Fitting a nanobody to an acidic helical surface

A surface crowded with carboxylates is awkward to bind, because covering a charged group costs it the water around it. The site here, on the antitoxin SocA-like Panacea domain-containing protein, mixed such groups with hydrophobic side chains, mostly along helices. All structures and effects on binding described here were computed, and none was measured.

Target sequence: MQLSFSHKKATQALNFFARAAGGKINKMKALKLIYFADRYHLRSYGRPITNDTYFAMKFGPVASQCLNLLNENEDYTAPEENKYRQAFLERENNEHYASKAAVNETVLSQTDLESLNYAWENYKDKDQFELAEETHRFPEWQQHKAALDSELATRRFMSYLDFLENPEQGVEKLPLLTEEIKEDLAEELHSLQAVESIWS

Starting nanobody: DVQLQESGGGLVQAGGSLRLSCAASGSIDEFAFLGWWRQAPGKEREFVARILILRITKLADSVKGRFTISIDSAENTLALQMNRLKPEDTAVYYCFAFRGYEYWGQGTQVTVSS

Predicted complex (target, then binder):
């Protein structure tokens, strides 16, 4: 399932985490925090924040367009996306980026901010490798483990529908979804994609 | 601290109509979906109807064609219009809302006499 990527929300979400971390943050850590926030918003509100394309990789789920923004990779980002990012984020090295400006909260909804705060408060004390290991406990990544371990693939596409699956007891920090709630959230997500197709 | 409060319950003869309302303490548009469940004495709570943020509805088979669910964003309320009521519709009706957590009202009694 594909949605239209929001580079403004992605930039401001990444900016939120850099500022929460004291002005700069590890890139891999920030990408895991984006994943936890998108997962929260999807399971709570039936839609993601950034509409990014997720891939399962060795070190967990990756918001691929957020990664492209942080790597400043002109082959995979549009000029307007780079211009917007440049106003708020600055690459420090291969592993870190920094905030250049205050978060523009007019871009982020209250539910977006709620989700970003959830991700930060629950995961801020773990480093990038501990966070990667945490993500390995989620079924939406686990279903791809064999393909990744075989080295026949370096990445596997992740569907947002799979983010609605419940992990093993004790892994999920949110309430587990009943089957009826999962079905209603899935219908909400499908309806959003239908609406986006009409508008795009 | 989400609070849901039902109103509009009561006693009605079979074939009659009632309209239930549910007022929410926060903005009703911030929920992923809202709905109505009911529980008859000695029975499990059962699904009645729900409405998604895009106003797509689902109703239990037993109430299709008789019940209508709606949201009034201006009044910040969820409604259930119940027509052609039957004695088997007798139950406590609960307002339900989902926003990462399940939120339930206290319930309102609906009694349909034959």
């Amino acid at each position: 399932m594909q949605l239209s990527f929001s580079h403004k929300k992605a930039t401001q979400a990444l900016n939120f985490f850099a500022r929460a971390a004291g002005g700069k943050i590890n890139k891999m850590k920030a990408l895991k925090l984006i994943y936890f926030a998108d997962r929260y918003h999807l399971r709570s509100y039936g839609r993601p924040i950034t509409n990014d394309t997720y891939f399962a990789m060795k070190f967990g789920p990756v918001a691929s367009q957020c990664l492209n923004l942080l790597n400043e990779n002109e082959d995979y980002t549009a000029p307007e996306e780079n211009k917007y990012r440049q106003a708020f984020l600055e690459r420090e090295n291969n592993e870190h980026y920094a905030s250049k400006a205050a978060v523009n909260e007019t871009v982020l909804s209250q539910t977006d901010l709620e989700s970003l705060n959830y991700a930060w408060e629950n995961y801020k004390d773990k480093d990038q490798f501990e966070l990667a290991e945490e993500t390995h406990r989620f079924p939406e990544w686990q279903q791809h483990k064999a393909a990744l371990d075989s080295e026949l693939a370096t990445r596997r596409f992740m569907s947002y529908l799979d983010f609605l699956e419940n992990p093993e007891q004790g892994v999920e920090k949110l309430p587990l979804l009943t089957e009826e709630i999962k079905e209603d959230l899935a219908e909400e997500l499908h309806s959003l994609q239908a609406v986006e197709s009409i508008w795009s | 601290d989400v609070q849901l409060q039902e109103s509009g319950g009561g006693l009605v003869q079979a074939g009659g109509s009632l309209r239930l309302s549910c007022a929410a303490s926060g903005s009703i548009d911030e929920f992923a979906f809202l709905g109505w469940w009911r529980q008859a004495p000695g029975k499990e709570r059962e699904f009645v109807a729900r409405i998604l943020i895009l106003r797509i509805t689902k109703l239990a088979d037993s109430v299709k064609g008789r019940f209508t669910i709606s949201i009034d964003s201006a009044e910040n309320t969820l409604a259930l219009q119940m027509n052609r009521l039957k004695p088997e519709d007798t139950a406590v009706y609960y307002c339900f809302a989902f926003r990462g957590y399940e939120y339930w009202g206290q319930g309102t009694q609906v009694t349909v006499s034959s």

Residues are numbered sequentially along each chain, not by an antibody scheme. On the target, Glu180, Asp184, Glu187 and Glu188 shared a helical stretch with Ile181 and Leu185, while Ser44 and Tyr45 lay nearby. The nanobody met them mainly through its binding loops, CDR1, CDR2 and CDR3. Each variant was made from the best design so far, called the parent sequence, and only an improvement replaced that parent.

Aspartate in place of Glu102, in CDR3, seemed from the prediction to be very unfavorable to binding. The glutamate had rested against target Ile181, and with aspartate the nanobody could not be placed reliably. Since both residues carry the same charge, the shorter reach may have been the problem.

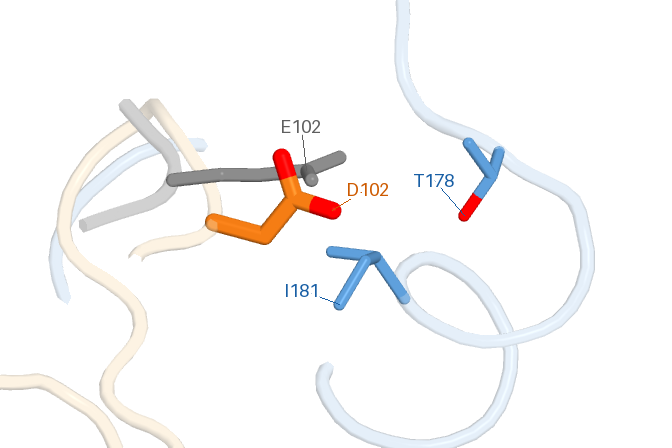
Aspartate (orange) in place of Glu102 (gray), with target Thr178 and Ile181 (blue). In every panel, a dashed line is a polar contact in that particular model; the text counts only contacts that most of the models share.

Bearing leucine in place of Phe96, in CDR3, the binder was predicted to bind less strongly. Neither side chain kept steady contact with the target, but binder Phe33 lost its contact with target Leu185. The ring at position 96 may therefore have helped to position its neighbors.

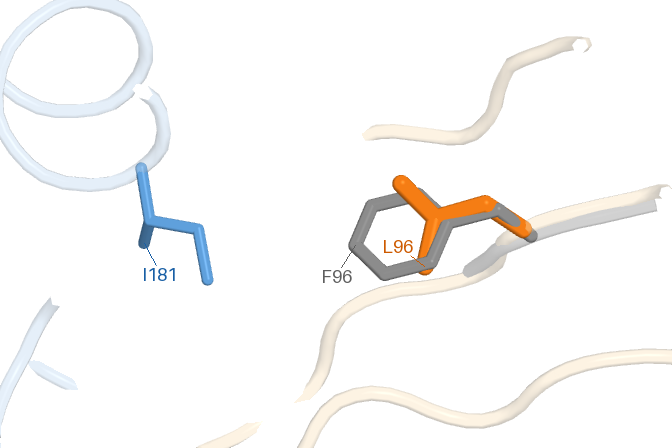
Leucine in place of Phe96, with target Ile181.

Next to the parent sequence, the variant with methionine in place of Tyr101 was predicted to bind about equally well. This CDR3 tyrosine had lain against target Pro175, which methionine only grazed. Binder Phe96 gained contact with target Ile181, while binder Arg50 lost its packing against target Asp184. The changes may have offset one another, and tyrosine stayed.

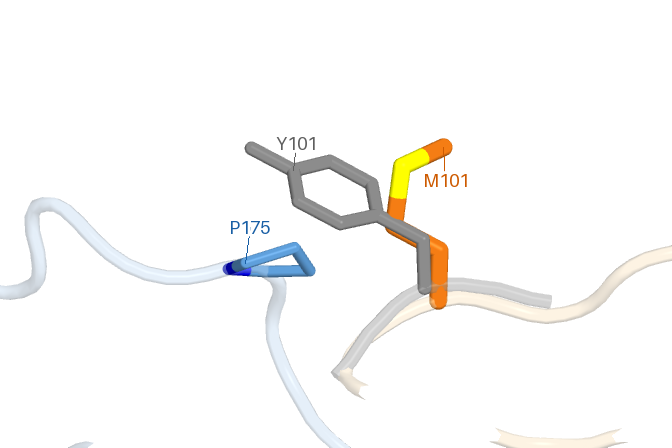
Methionine in place of Tyr101, with target Pro175.

Put simply, arginine in place of Leu52 made the modelled binder stick far less tightly. The CDR2 leucine had packed against target Glu187 and Glu188, and the variant had no dependable bound arrangement. A positive charge looks attractive beside glutamates, but their side chains also have nonpolar stems, which a compact hydrocarbon may have fitted better.

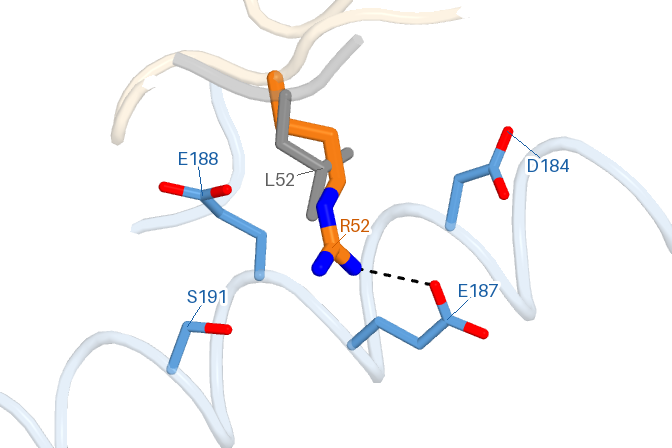
Arginine in place of Leu52, with target Asp184, Glu187, Glu188 and Ser191.

Phenylalanine in place of Glu30, in CDR1, appeared strongly unfavorable to predicted binding. The glutamate had only brushed target Tyr45, yet the mutation left the nanobody's placement uncertain. So faint a contact did not explain so large a loss.

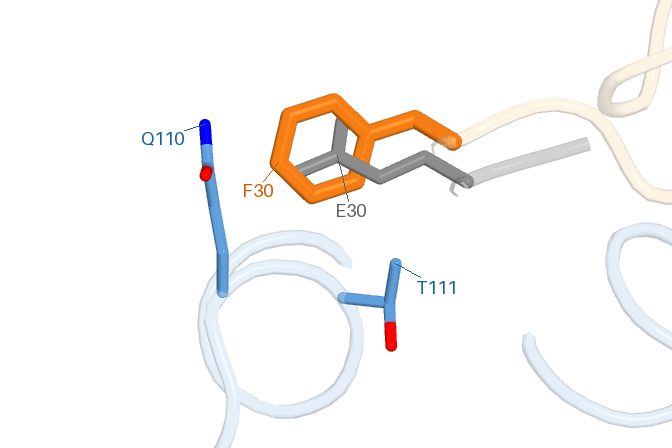
Phenylalanine in place of Glu30, with target Gln110 and Thr111.

With leucine in place of Phe98, the binder was expected to bind much less strongly. This CDR3 ring had nestled against target Ser44, Ile181 and Leu185, spanning two parts of the site. No trustworthy complex emerged with leucine, which suggested that hydrophobicity without the ring's breadth was not enough.

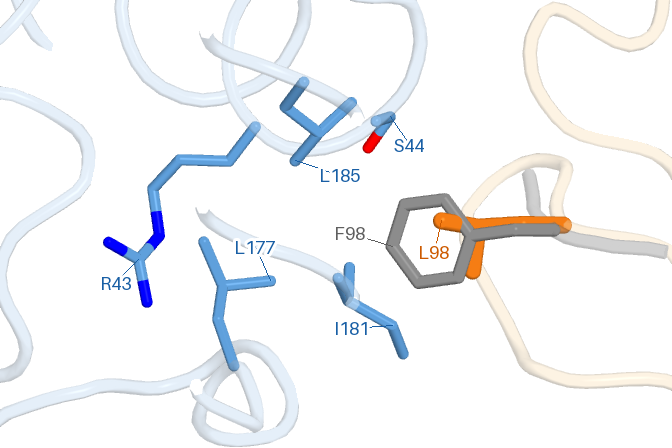
Leucine in place of Phe98, overlaid on the parent's pose, with target Arg43, Ser44, Leu177, Ile181 and Leu185.

Compared with the parent sequence, the variant with tyrosine in place of Arg50 was predicted to bind far worse. From CDR2, the arginine had lain along target Asp184 and formed salt bridges with both it and Glu187. Tyrosine can donate a hydrogen bond but offers no positive charge, a likely reason why the variant had no well-defined position on the target.

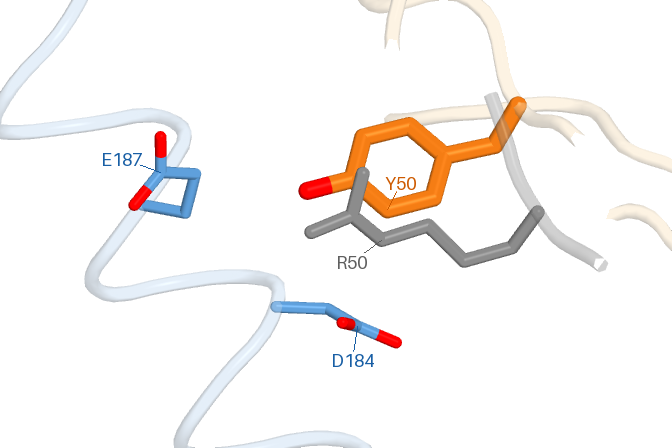
Tyrosine in place of Arg50, with target Asp184 and Glu187.

Asparagine in place of Arg50 made the binder stick far less tightly in the prediction. Again no reliable complex was found. With a large and a small neutral residue both failing, arginine's charge and reach toward target Asp184 and Glu187 were probably what mattered.

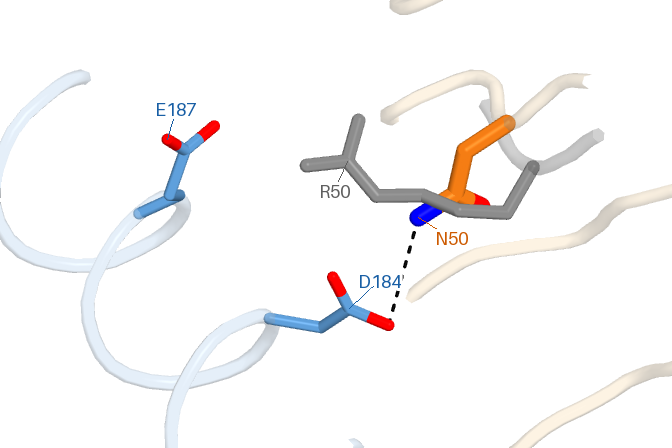
Asparagine in place of Arg50, with target Asp184 and Glu187.

Isoleucine in place of Phe33, in CDR1, seemed favorable to computed binding and was carried forward. Phenylalanine had contacted target Ile181, Asp184 and Leu185, and isoleucine kept the first two. In CDR2, Leu52 gained contact with target Asp184, and Leu54 gained packing and a backbone hydrogen bond with target Glu188. Binder Ile53 lost its packing against that glutamate, and binder Gly100 lost its backbone hydrogen bond with target Ser44. The smaller side chain may have let CDR2 settle more favorably on the acidic helix, outweighing those losses.

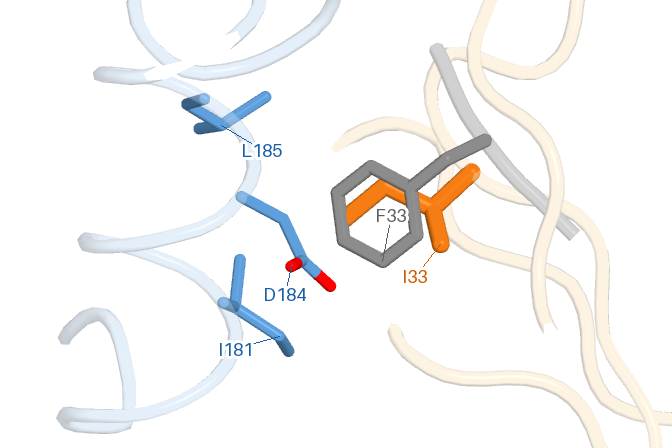
Isoleucine in place of Phe33, with target Ile181, Asp184 and Leu185.

Bearing asparagine in place of Ile56, the binder was predicted to bind more strongly, and this mutation also joined the parent sequence. The CDR2 isoleucine had only skimmed target Glu187, Glu188 and Ser191. Asparagine formed a hydrogen bond to that serine, and the backbone bond between binder Gly100 and target Ser44 returned. An amide plausibly suited these polar surroundings better than a loosely seated hydrocarbon.

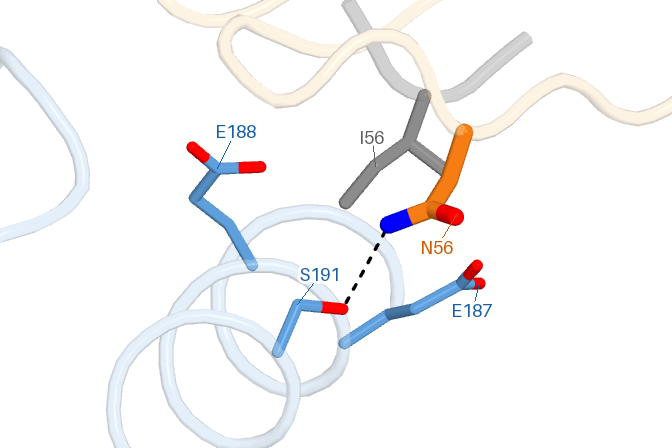
Asparagine in place of Ile56, with target Glu187, Glu188 and Ser191.

Next to this parent, the variant with glutamine in place of Glu102 was computed to bind about equally well and was not kept. Glutamine lay against target Ile181 just as glutamate had. Together with the aspartate result, though that came from an earlier parent, this suggested that length mattered more here than charge.

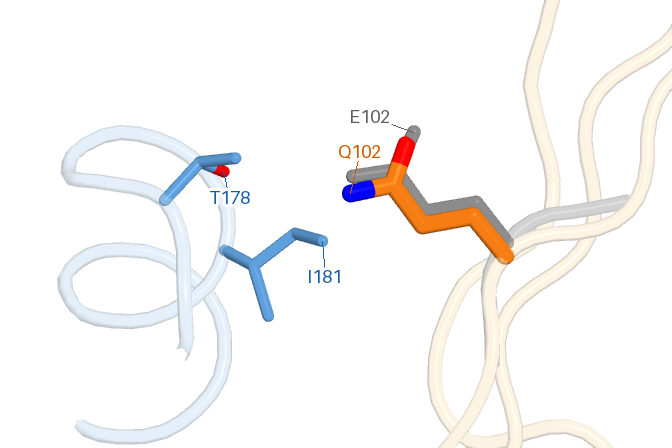
Glutamine in place of Glu102, with target Thr178 and Ile181.

Put simply, leucine in place of Ile53 left the modelled binder sticking much as before, so the parent was unchanged. At this CDR2 position, both isomers made only glancing contact with target Tyr45, Arg47 and Glu188. Moving the branch point apparently offered no better fit.

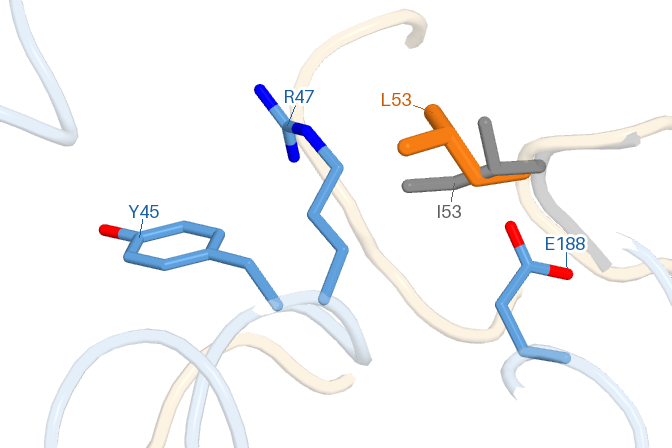
Leucine in place of Ile53, with target Tyr45, Arg47 and Glu188.

Valine in place of Ile53 appeared favorable to predicted binding and was adopted. Valine packed against target Glu188, which isoleucine and leucine had hardly touched in this background. Being one carbon smaller than either, it may have allowed the loop to sit closer.

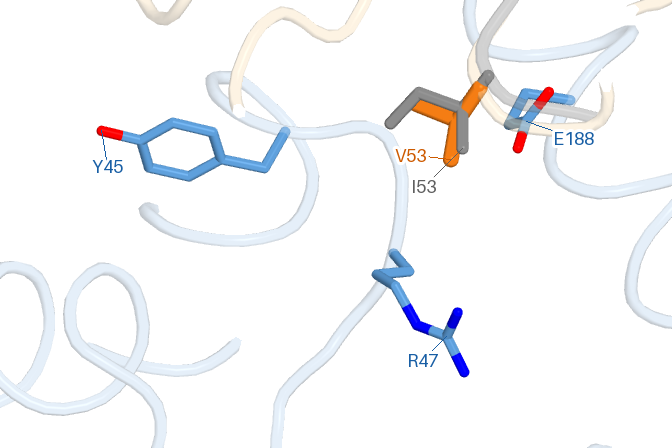
Valine in place of Ile53, with target Tyr45, Arg47 and Glu188.

Carrying phenylalanine in place of Leu52, the binder was predicted to bind far less strongly. Leucine had contacted target Asp184, Glu187 and Glu188, whereas the ring missed Glu187. Binder Lys58 gained a salt bridge to that glutamate, but binder Glu102 lost contact with target Ile181. As with arginine earlier, a larger side chain may have fitted poorly against the helix, and the new salt bridge did not make up the loss.

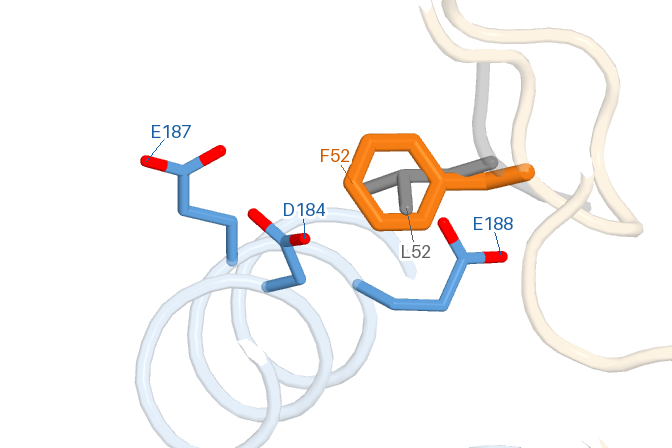
Phenylalanine in place of Leu52, with target Asp184, Glu187 and Glu188.

Relative to the parent sequence, the variant with aspartate in place of Gly100 was expected to bind worse. The CDR3 glycine had shared a backbone-to-backbone hydrogen bond with target Ser44. Aspartate lost that bond and brought a negative charge near target Glu114, so repulsion and a disturbed backbone may both have contributed.

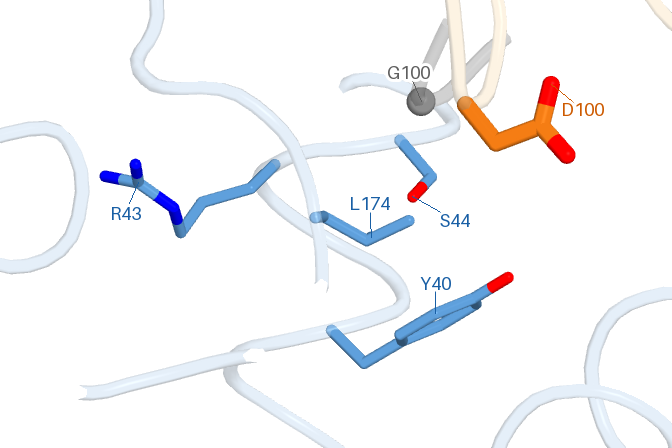
Aspartate in place of Gly100, with target Tyr40, Arg43, Ser44 and Leu174.

Tyrosine in place of Phe98 left the binder sticking about as tightly in the prediction and was not adopted. The ring still met target Ser44, Ile181 and Leu185, and it gained a hydrogen bond to the backbone of target Arg43 while losing contact with Leu177. Set beside the leucine result, this pointed to the aromatic ring as the important feature.

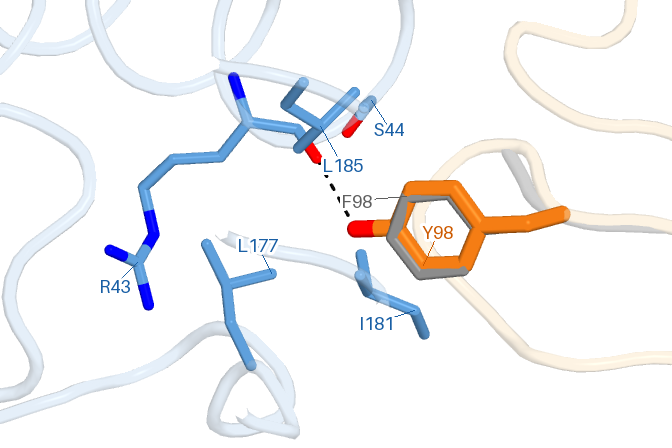
Tyrosine in place of Phe98, with target Arg43, Ser44, Leu177, Ile181 and Leu185.

Phenylalanine in place of Glu30, now tried in the updated parent sequence, seemed unfavorable to computed binding and was dropped. By this stage the glutamate rested against target Thr111, whereas the ring only brushed target Tyr45 and Gln110. The mutation lost ground in both backgrounds, perhaps because a bulky hydrophobic group found little to cover at this polar spot.

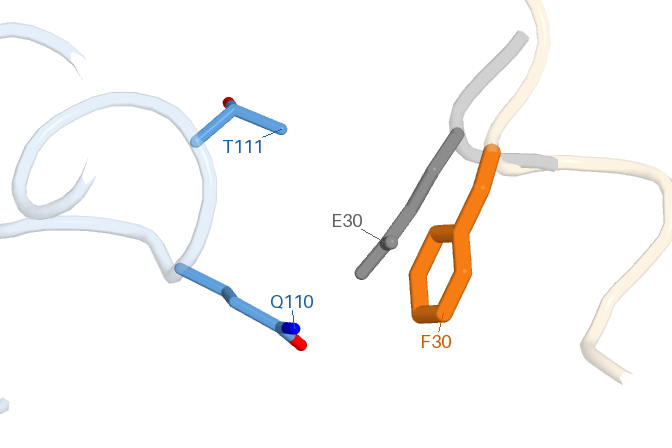
Phenylalanine in place of Glu30 in the updated parent, with target Gln110 and Thr111.

The best design overall carried isoleucine in place of Phe33, asparagine in place of Ile56 and valine in place of Ile53. It was predicted to bind far better than the starting nanobody, and its interface was modelled with confidence.

Final sequence: DVQLQESGGGLVQAGGSLRLSCAASGSIDEFAILGWWRQAPGKEREFVARILVLRNTKLADSVKGRFTISIDSAENTLALQMNRLKPEDTAVYYCFAFRGYEYWGQGTQVTVSS

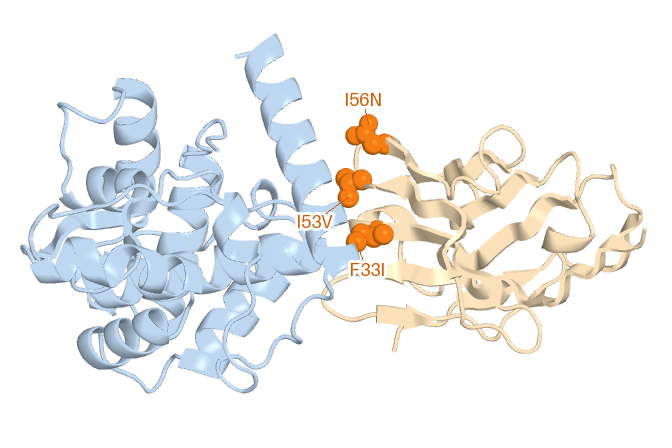
The final complex, with the target in pale blue, the binder in pale orange and the side chains that differ from the start as orange spheres.

Along the target's acidic helix, the predictions favored a binder with arginine at position 50 to pair with target Asp184 and Glu187, and asparagine at 56 to hydrogen-bond with target Ser191. Around these they favored modest aliphatic side chains: isoleucine at 33, leucine at 52 and valine at 53. In CDR3 they favored an aromatic ring at 98 over target Ile181 and Leu185, phenylalanine at 96, glycine at 100 beside target Ser44, and a side chain the length of glutamate or glutamine at 102. Position 101 accepted either tyrosine or methionine.

The predictions weighed against neutral replacements for binder Arg50, larger residues at 52, leucine at 96 or 98, aspartate at 100 or 102, and phenylalanine at 30. Acidic as this target was, they favored a well-placed positive charge amid closely fitting neighbors, and an extra arginine was no substitute for that fit.